# Minibinder design against an ArsR family transcriptional regulator

The target is an ArsR family transcriptional regulator from Nitrososphaerota.

Target sequence: MLLQANAVFERMQENILSDEITRLFKEKDFIELNECWLLINHRETMKRILRCYGDQVKREILTTVSETPMTISKIIEKTGFPTSTIYREVDELVADGLLFRSGYSKSAKKTAVKLMALIQNMKVEIDGNHISVLVKTNNAYNDVFGI

Starting binder: SEQEEIRNQLLQNINQLHAILMELFFGEPDYEELSALMQAILDEFEAATDDPEGKKLVAAFKKAAKKLEEEPSEAAKKAISDAYKALKRWVLRQ

Predicted complex (target, then binder):
């Protein structure tokens, strides 16, 4: 039983953002906000978020699907980037845990997966050497995990 | 301390369950595989605590996982989400 579990957990270990969200609840270090904003305290998670949102192509993809799930074909249409670019960037964003599957769209030939950004909104504050990253997770995530 | 070590173990189990729920709701789930993983993690969780409320929450979670495996549905997935939230809330109060 646990031998099969190891293979699944190895597949999931690339989703380090979920670990940081769990760590925030362990530490009970929340910024008390009316809209349930979370402070990211884990340095590696913070770096990954900032790296992804600092990349123009990645940021445009994430922004496009921040409130509404979309298929890759719709993302290509909305962003205007080349097809090969979108496929590559989506794969990287899913591996980084910032983009996830949220629903399906039926087409003439097959069902296409819809994608949605984990983070709905983000705030970054830089004060000297200190960087603070606050995130508001999307509603689909919040419905499951109760943030 | 021993209490701190127990709490850290329980939080690790919560983190493992979180990863499973990410796969269940937003990934490509294999319901039998994920149910087996949840059961194993919940067994470890149950063994780490003597608190009756914790054991009760684990039992409810295990029942939801078994139902998901037997009859996958949106209701079964919702029951797992609810069980996760209740268990996590209990752990954070420890």

Every structure described here, and every rise, fall or lack of change in binding, is computed rather than measured.

## Helices 1 and 2 and the target's N-terminal region

Mutant A40E, scored against the target, shows a predicted gain in affinity. A40, on binder helix 2, has no stable contact with the target. The longer, charged glutamate just grazes target L2 and A5, and the binder shifts its pose. Such light contact hardly explains the gain, though the repositioning may contribute. A40E is carried forward.

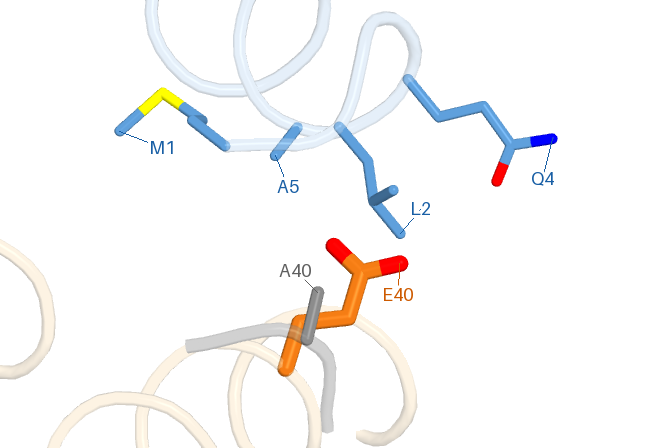
A40E beside target M1, L2, Q4 and A5, with the old side chain in gray, the new one in orange and target residues in blue. Dashes in these pictures mark polar contacts in a single prediction; a bond that most other predictions lack is treated as absent in the text.

Our model estimates that L11W and A19R together boost binding. Both are on binder helix 1. L11 rests against target K26, while the broader tryptophan covers target F25 as well. R19 retains the alanine's contact with target F9, and adds a hydrogen bond to its backbone and a salt bridge to target E14. Elsewhere, binder H18 gains a hydrogen bond to target S18, and binder F26 and S81 gain bonds to the backbone of target G103 and D143, respectively. Added burial and charge pairing are both plausible causes, and this mutant cannot separate them. Both mutations join the best design so far.

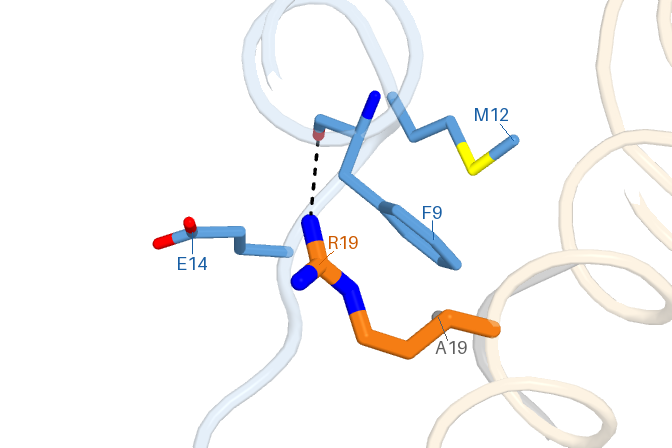
A19R with target F9, M12 and E14.

The bottom line on M22F is that predicted binding is essentially unaffected. M22, on binder helix 1, lies against an aromatic cluster of target F100, Y141 and F145. Phenylalanine keeps these partners and extends to target Q13 and N15. However, hydrogen bonds from binder H18 to target Y141 and from binder K88 to the target G146 backbone disappear, perhaps offsetting the extra contact. M22 stays.

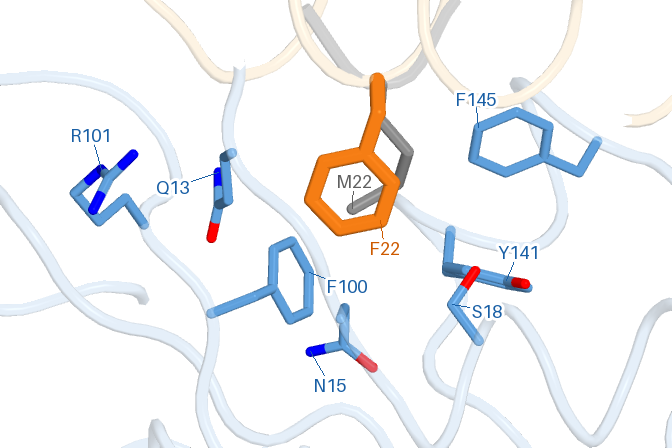
M22F among target Q13, N15, F100, Y141 and F145.

Against the target, the mutant combining E33K and L37Q is predicted to perform worse than the best design so far. On binder helix 2, E33 touches target V8 and forms a salt bridge with target R11, while L37 covers target A5, V8 and F9. Neither replacement holds a lasting contact, and binder Q16 and R19 also let go of target F9. Lysine puts a positive charge near an arginine, and glutamine brings a polar amide to a hydrophobic patch. Either could be responsible, and neither is kept.

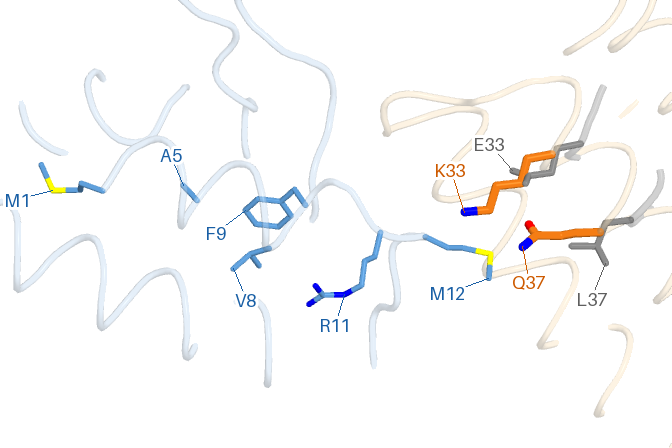
L37Q and E33K with target A5, V8, F9, R11 and M12.

## The target's strands and the binder's periphery

Mutant F26A shows a large predicted loss in affinity. F26, at the end of binder helix 1, nestles among target F100, S102, A140 and V144, and its backbone hydrogen bonds to that of target G103. With alanine, the complex can no longer be placed with confidence, so no new contacts can be described. The ring probably anchors the binder where the target's strands meet its C-terminal helix, a space that a methyl group cannot fill. F26 is retained.

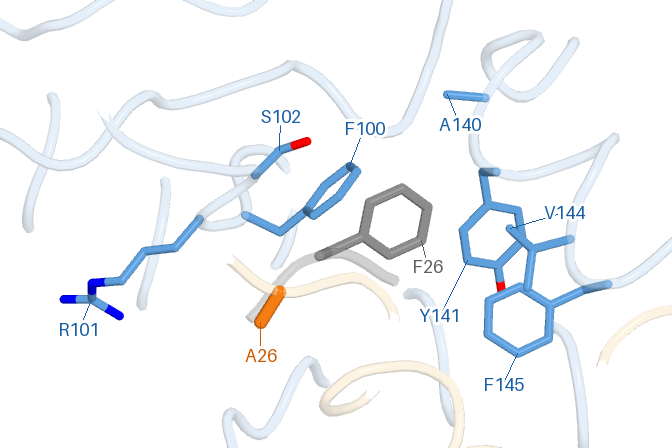
F26A, laid onto the earlier design's pose, with target F100, S102, A140 and V144.

By our estimate, L92D does not appreciably change binding. L92, near the end of binder helix 4, leans on target F25, which the aspartate only brushes. The hydrogen bond from binder K88 to target G146 is lost too. Tolerance of a charge suggests that this position is partly exposed to solvent. The mutation is set aside.

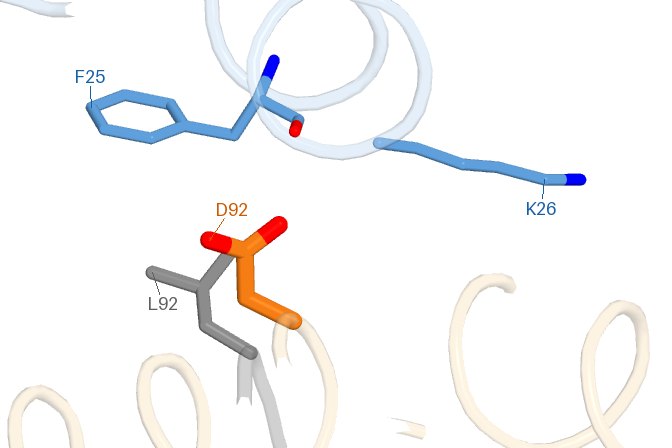
L92D near target F25 and K26.

For E40D, the bottom line is no real change in predicted binding. In the best design so far, binder E40 touches target M1 and hydrogen bonds to the backbone of target L2. The shorter aspartate keeps the charge but makes neither contact. These interactions therefore seem dispensable, and are unlikely to account for the earlier gain over alanine. E40 remains.

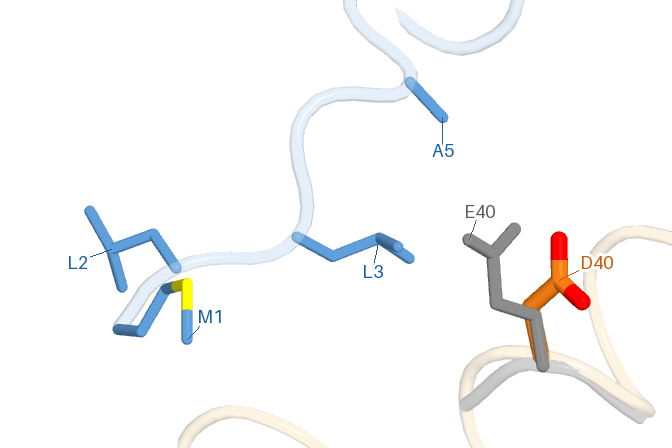
E40D beside target M1, L2, L3 and A5.

The mutant with A75K and R93K is expected to perform on par with the best design so far. Both positions are on binder helix 4, and neither engages the target consistently before or after, which fits the outcome. Binder K88 loses its bond to target G146 and binder L92 leaves target F25, at no evident cost. Neither mutation is adopted.

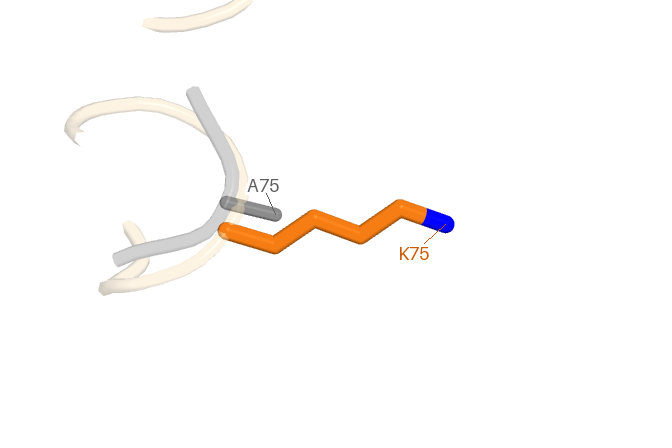
A75K, with no target residue close enough to be drawn.

## Around the target's F25 and F145

Scored against the target, the mutant with H18A and K88Y shows a predicted loss in affinity. H18, on binder helix 1, hydrogen bonds to target S18 and Y141 and lies against Y141 and F145. Alanine leaves only a faint touch on F145. On binder helix 4, K88 bonds to the backbone of target F145 and G146, whereas tyrosine instead rests on target F25 and I147.

Binder R89 and L92 pick up contacts with target I147 and K28, respectively, but binder W11 parts from target F25, L37 from target F9 and S81 loses its packing against target V144. The lost hydrogen bonds may matter, yet with this much rearrangement the decline cannot be assigned to either mutation. Both are dropped.

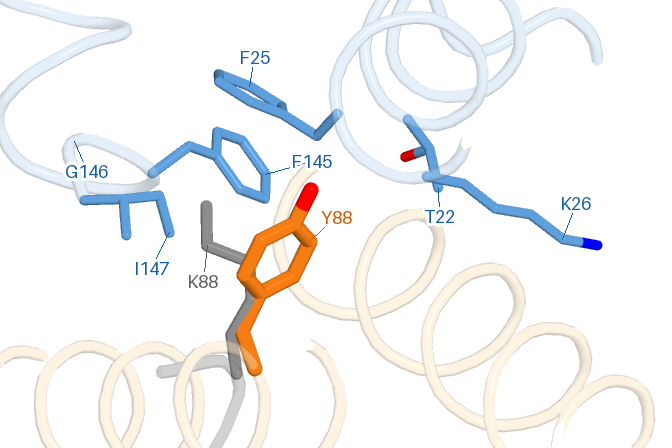
K88Y with target F25, F145, G146 and I147.

Our model estimates that L92I boosts binding. Isoleucine sits against target F25 just as leucine does, and binder K88 again gives up its bond to target G146. The branched shape may fit a little differently, but the contacts do not explain the gain, especially as aspartate is tolerated here. L92I becomes part of the best design so far.

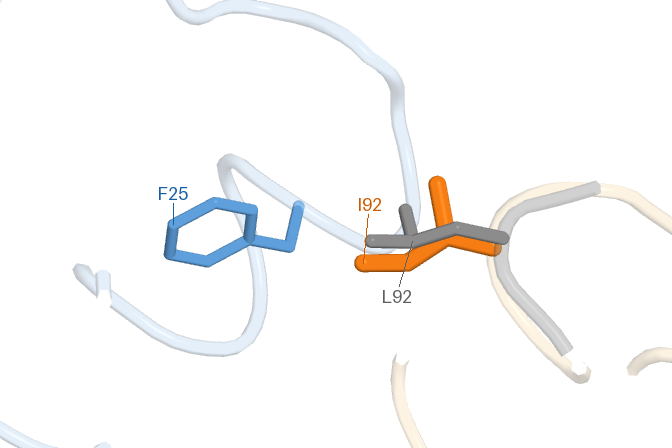
L92I next to target F25.

The bottom line on W11L is poorer predicted binding. Binder W11 spreads across target T22, F25 and K26, while leucine reaches only K26. Binder R7 also loses its hydrogen bond to the K26 backbone, although binder E40 gains contact with target L2. This reversion isolates one of the mutations introduced as a pair and shows that tryptophan contributes, probably because its broad ring covers more of the target helix. W11 stays.

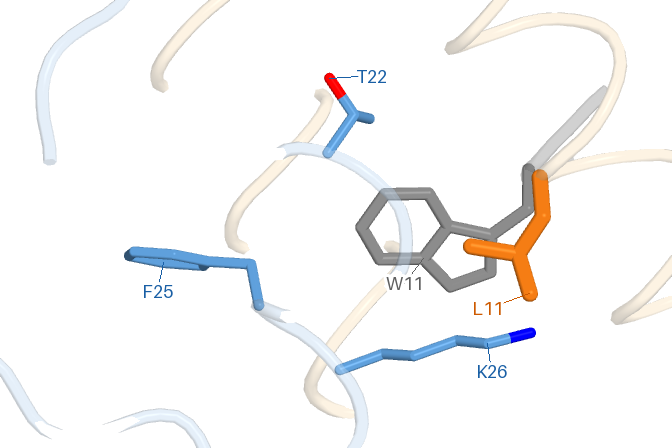
W11L with target T22, F25 and K26.

## Hydrophobic side chains on helices 1 and 2

Against the target, the L37V mutant is predicted to perform worse than the best design so far. Valine touches the same target residues as leucine, A5, V8 and F9, and binder E40 adds contact with target L2. The contacts alone do not account for the loss. Valine is shorter and less favorable in a helix, so looser packing or a less stable helix 2 may be involved. L37 is kept.

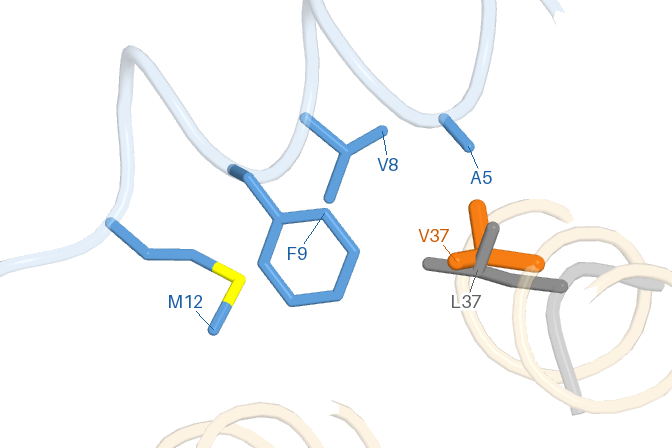
L37V against target A5, V8, F9 and M12.

The mutant carrying M22F and D43S shows essentially no change in predicted affinity. Binder M22 now touches target F100 and F145, and phenylalanine adds target Q13, N15 and Y141. In exchange, binder H18 loses both its hydrogen bond and its packing with Y141. Position 43, on binder helix 2, has no regular target partner as aspartate or serine. As with M22F alone, the ring seems to gain contact at its neighbor's expense. Neither mutation is carried forward.

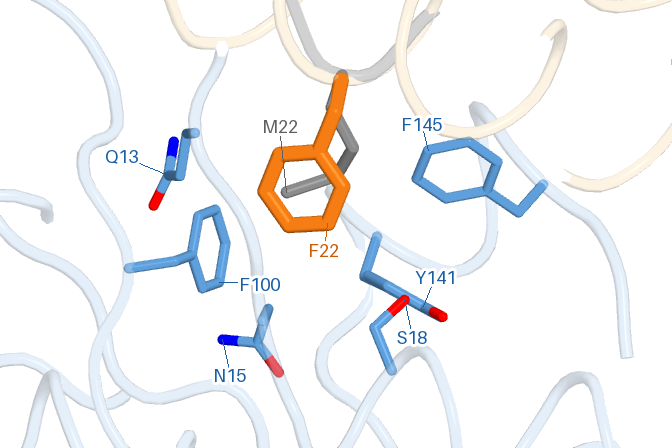
M22F with target Q13, N15, F100, Y141 and F145.

By our estimate, F25V diminishes binding. F25, on binder helix 1, lies against target V144, and valine keeps that partner, so the contacts give no direct explanation. The smaller side chain presumably buries less surface, or supports the helix less well beside binder F26. Phenylalanine stays.

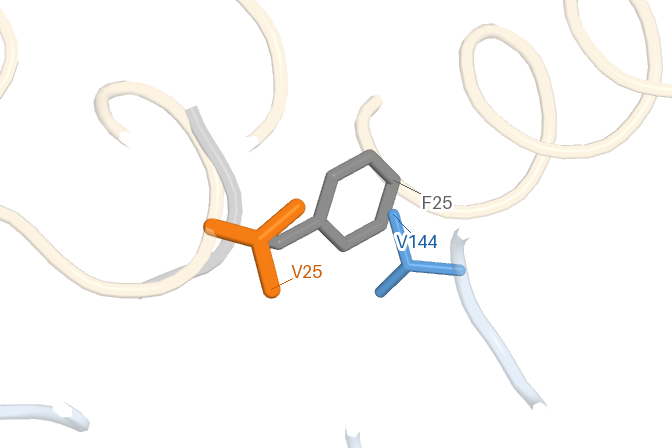
F25V beside target V144.

For L37A, the bottom line is poorer predicted binding. Alanine reaches target A5 but not V8 or F9. Around it, binder I41 loses target F9, R19 loses its hydrogen bond to the F9 backbone, and I20 slides from target M12 to V8. New contacts of binder N15 with target T22 and binder R19 with target M12 evidently do not compensate. Taken with the valine result and the glutamine double mutant, this suggests that the patch needs a hydrophobic side chain with leucine's reach. L37 remains.

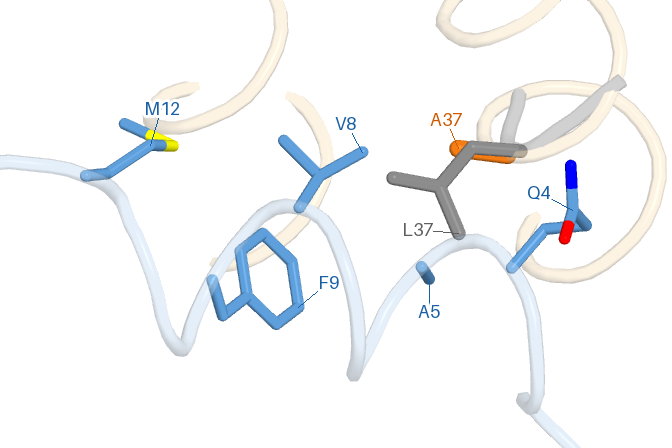
L37A with target A5, V8, F9 and M12.

## Polar contacts across the interface

The E28Q mutant is expected to perform on par with the best design so far. E28, in the binder loop after helix 1, rests on target Y104 and forms a salt bridge with target K106. Glutamine preserves the Y104 contact but gives up the charge pair. That bridge appears to add little, as is common when water competes for both charges. E28 is left in place.

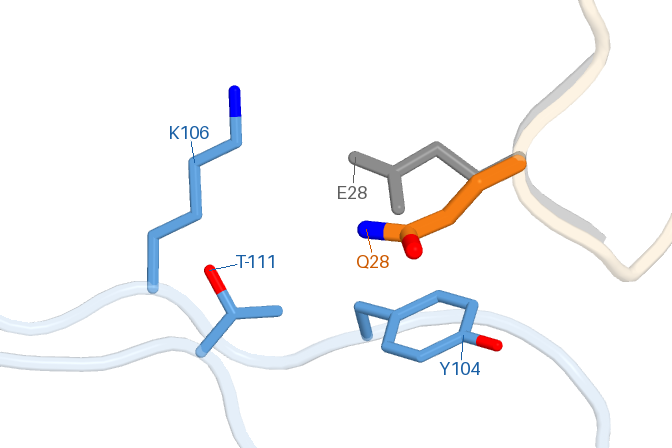
E28Q near target Y104, K106 and T111.

Mutant H18R, scored against the target, shows no real change in predicted affinity. Like binder H18, arginine hydrogen bonds to target S18 and touches target F145. It abandons the histidine's contacts with target Y141 for a hydrogen bond to target T22 and a salt bridge to target D19. One polar network appears to substitute for the other, and H18 is retained.

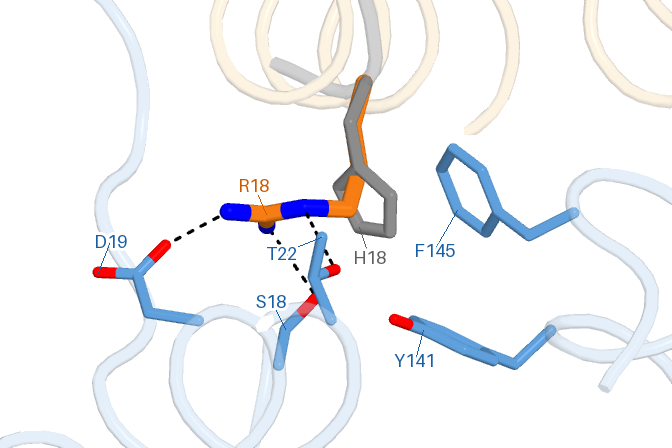
H18R with target S18, D19, T22, Y141 and F145.

Our model estimates that K88R leaves binding much as it is. Binder K88 hydrogen bonds to the backbone of target F145. Arginine does the same, and also bonds to the target G146 backbone and touches target F25. Meanwhile, binder H18 gains a hydrogen bond to target T22 but loses packing with target Y141, and binder W11 slips off T22. These changes may cancel, with either long, basic side chain able to serve the target's backbone carbonyls. K88 stays.

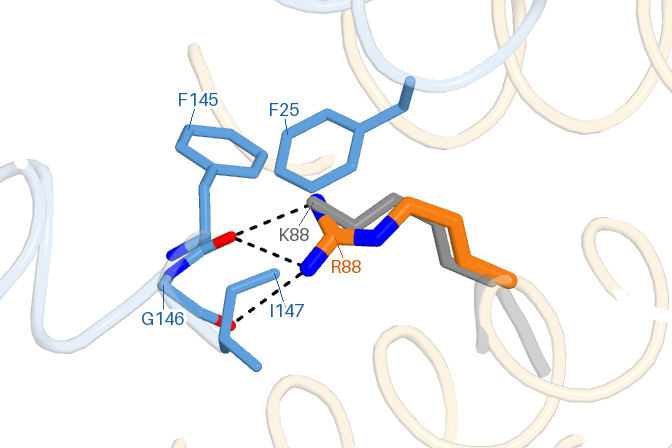
K88R with target F25, F145, G146 and I147.

## The resulting design

The best design overall carries L11W, A19R, A40E and L92I. It is predicted to bind far better than the starting binder, and its interface is modelled with confidence.

Final binder: SEQEEIRNQLWQNINQLHRILMELFFGEPDYEELSALMQEILDEFEAATDDPEGKKLVAAFKKAAKKLEEEPSEAAKKAISDAYKALKRWVIRQ

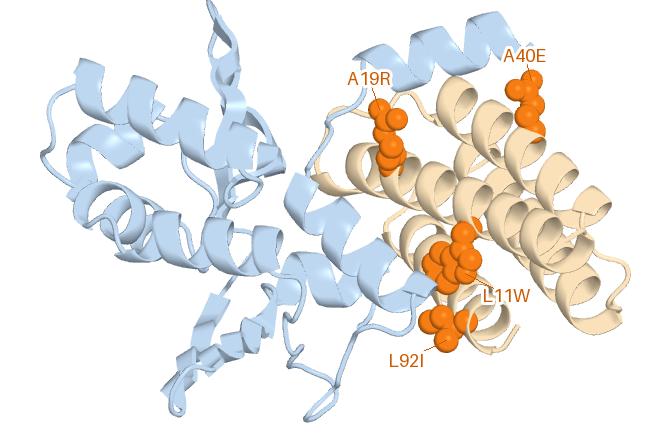
The whole final complex, with the target in pale blue, the binder in pale orange and side chains that differ from the start as orange spheres.

## What this target wants from a binder

The predictions favor large hydrophobic side chains on several distinct patches. The clearest requirement is binder F26, set among target F100, S102, A140 and V144. Beside it, binder position 25 prefers phenylalanine to valine against target V144. Binder position 11 prefers tryptophan across target T22, F25 and K26, and position 37 prefers leucine on target A5, V8 and F9.

Polar positions look more flexible. Histidine or arginine serves at binder 18, and lysine or arginine at 88. Binder R19 pairs with target E14 and binder E33 with target R11, so both are reasonable to keep, though neither is tested alone. Glutamate or aspartate at binder 40 and isoleucine at 92 are favored for reasons the contacts leave unclear. Binder 22 accepts methionine or phenylalanine, position 28 does not need its charge, and the substitutions tried at 43, 75 and 93 make little difference.

The predictions argue above all against shrinking binder residues 11, 25, 26 or 37, even when the smaller side chain touches the same target residues. They also disfavor the pairs E33K with L37Q and H18A with K88Y. Extra contacts are worth weighing against what neighboring residues lose, since such exchanges at binder 22 and 88 bring no predicted gain.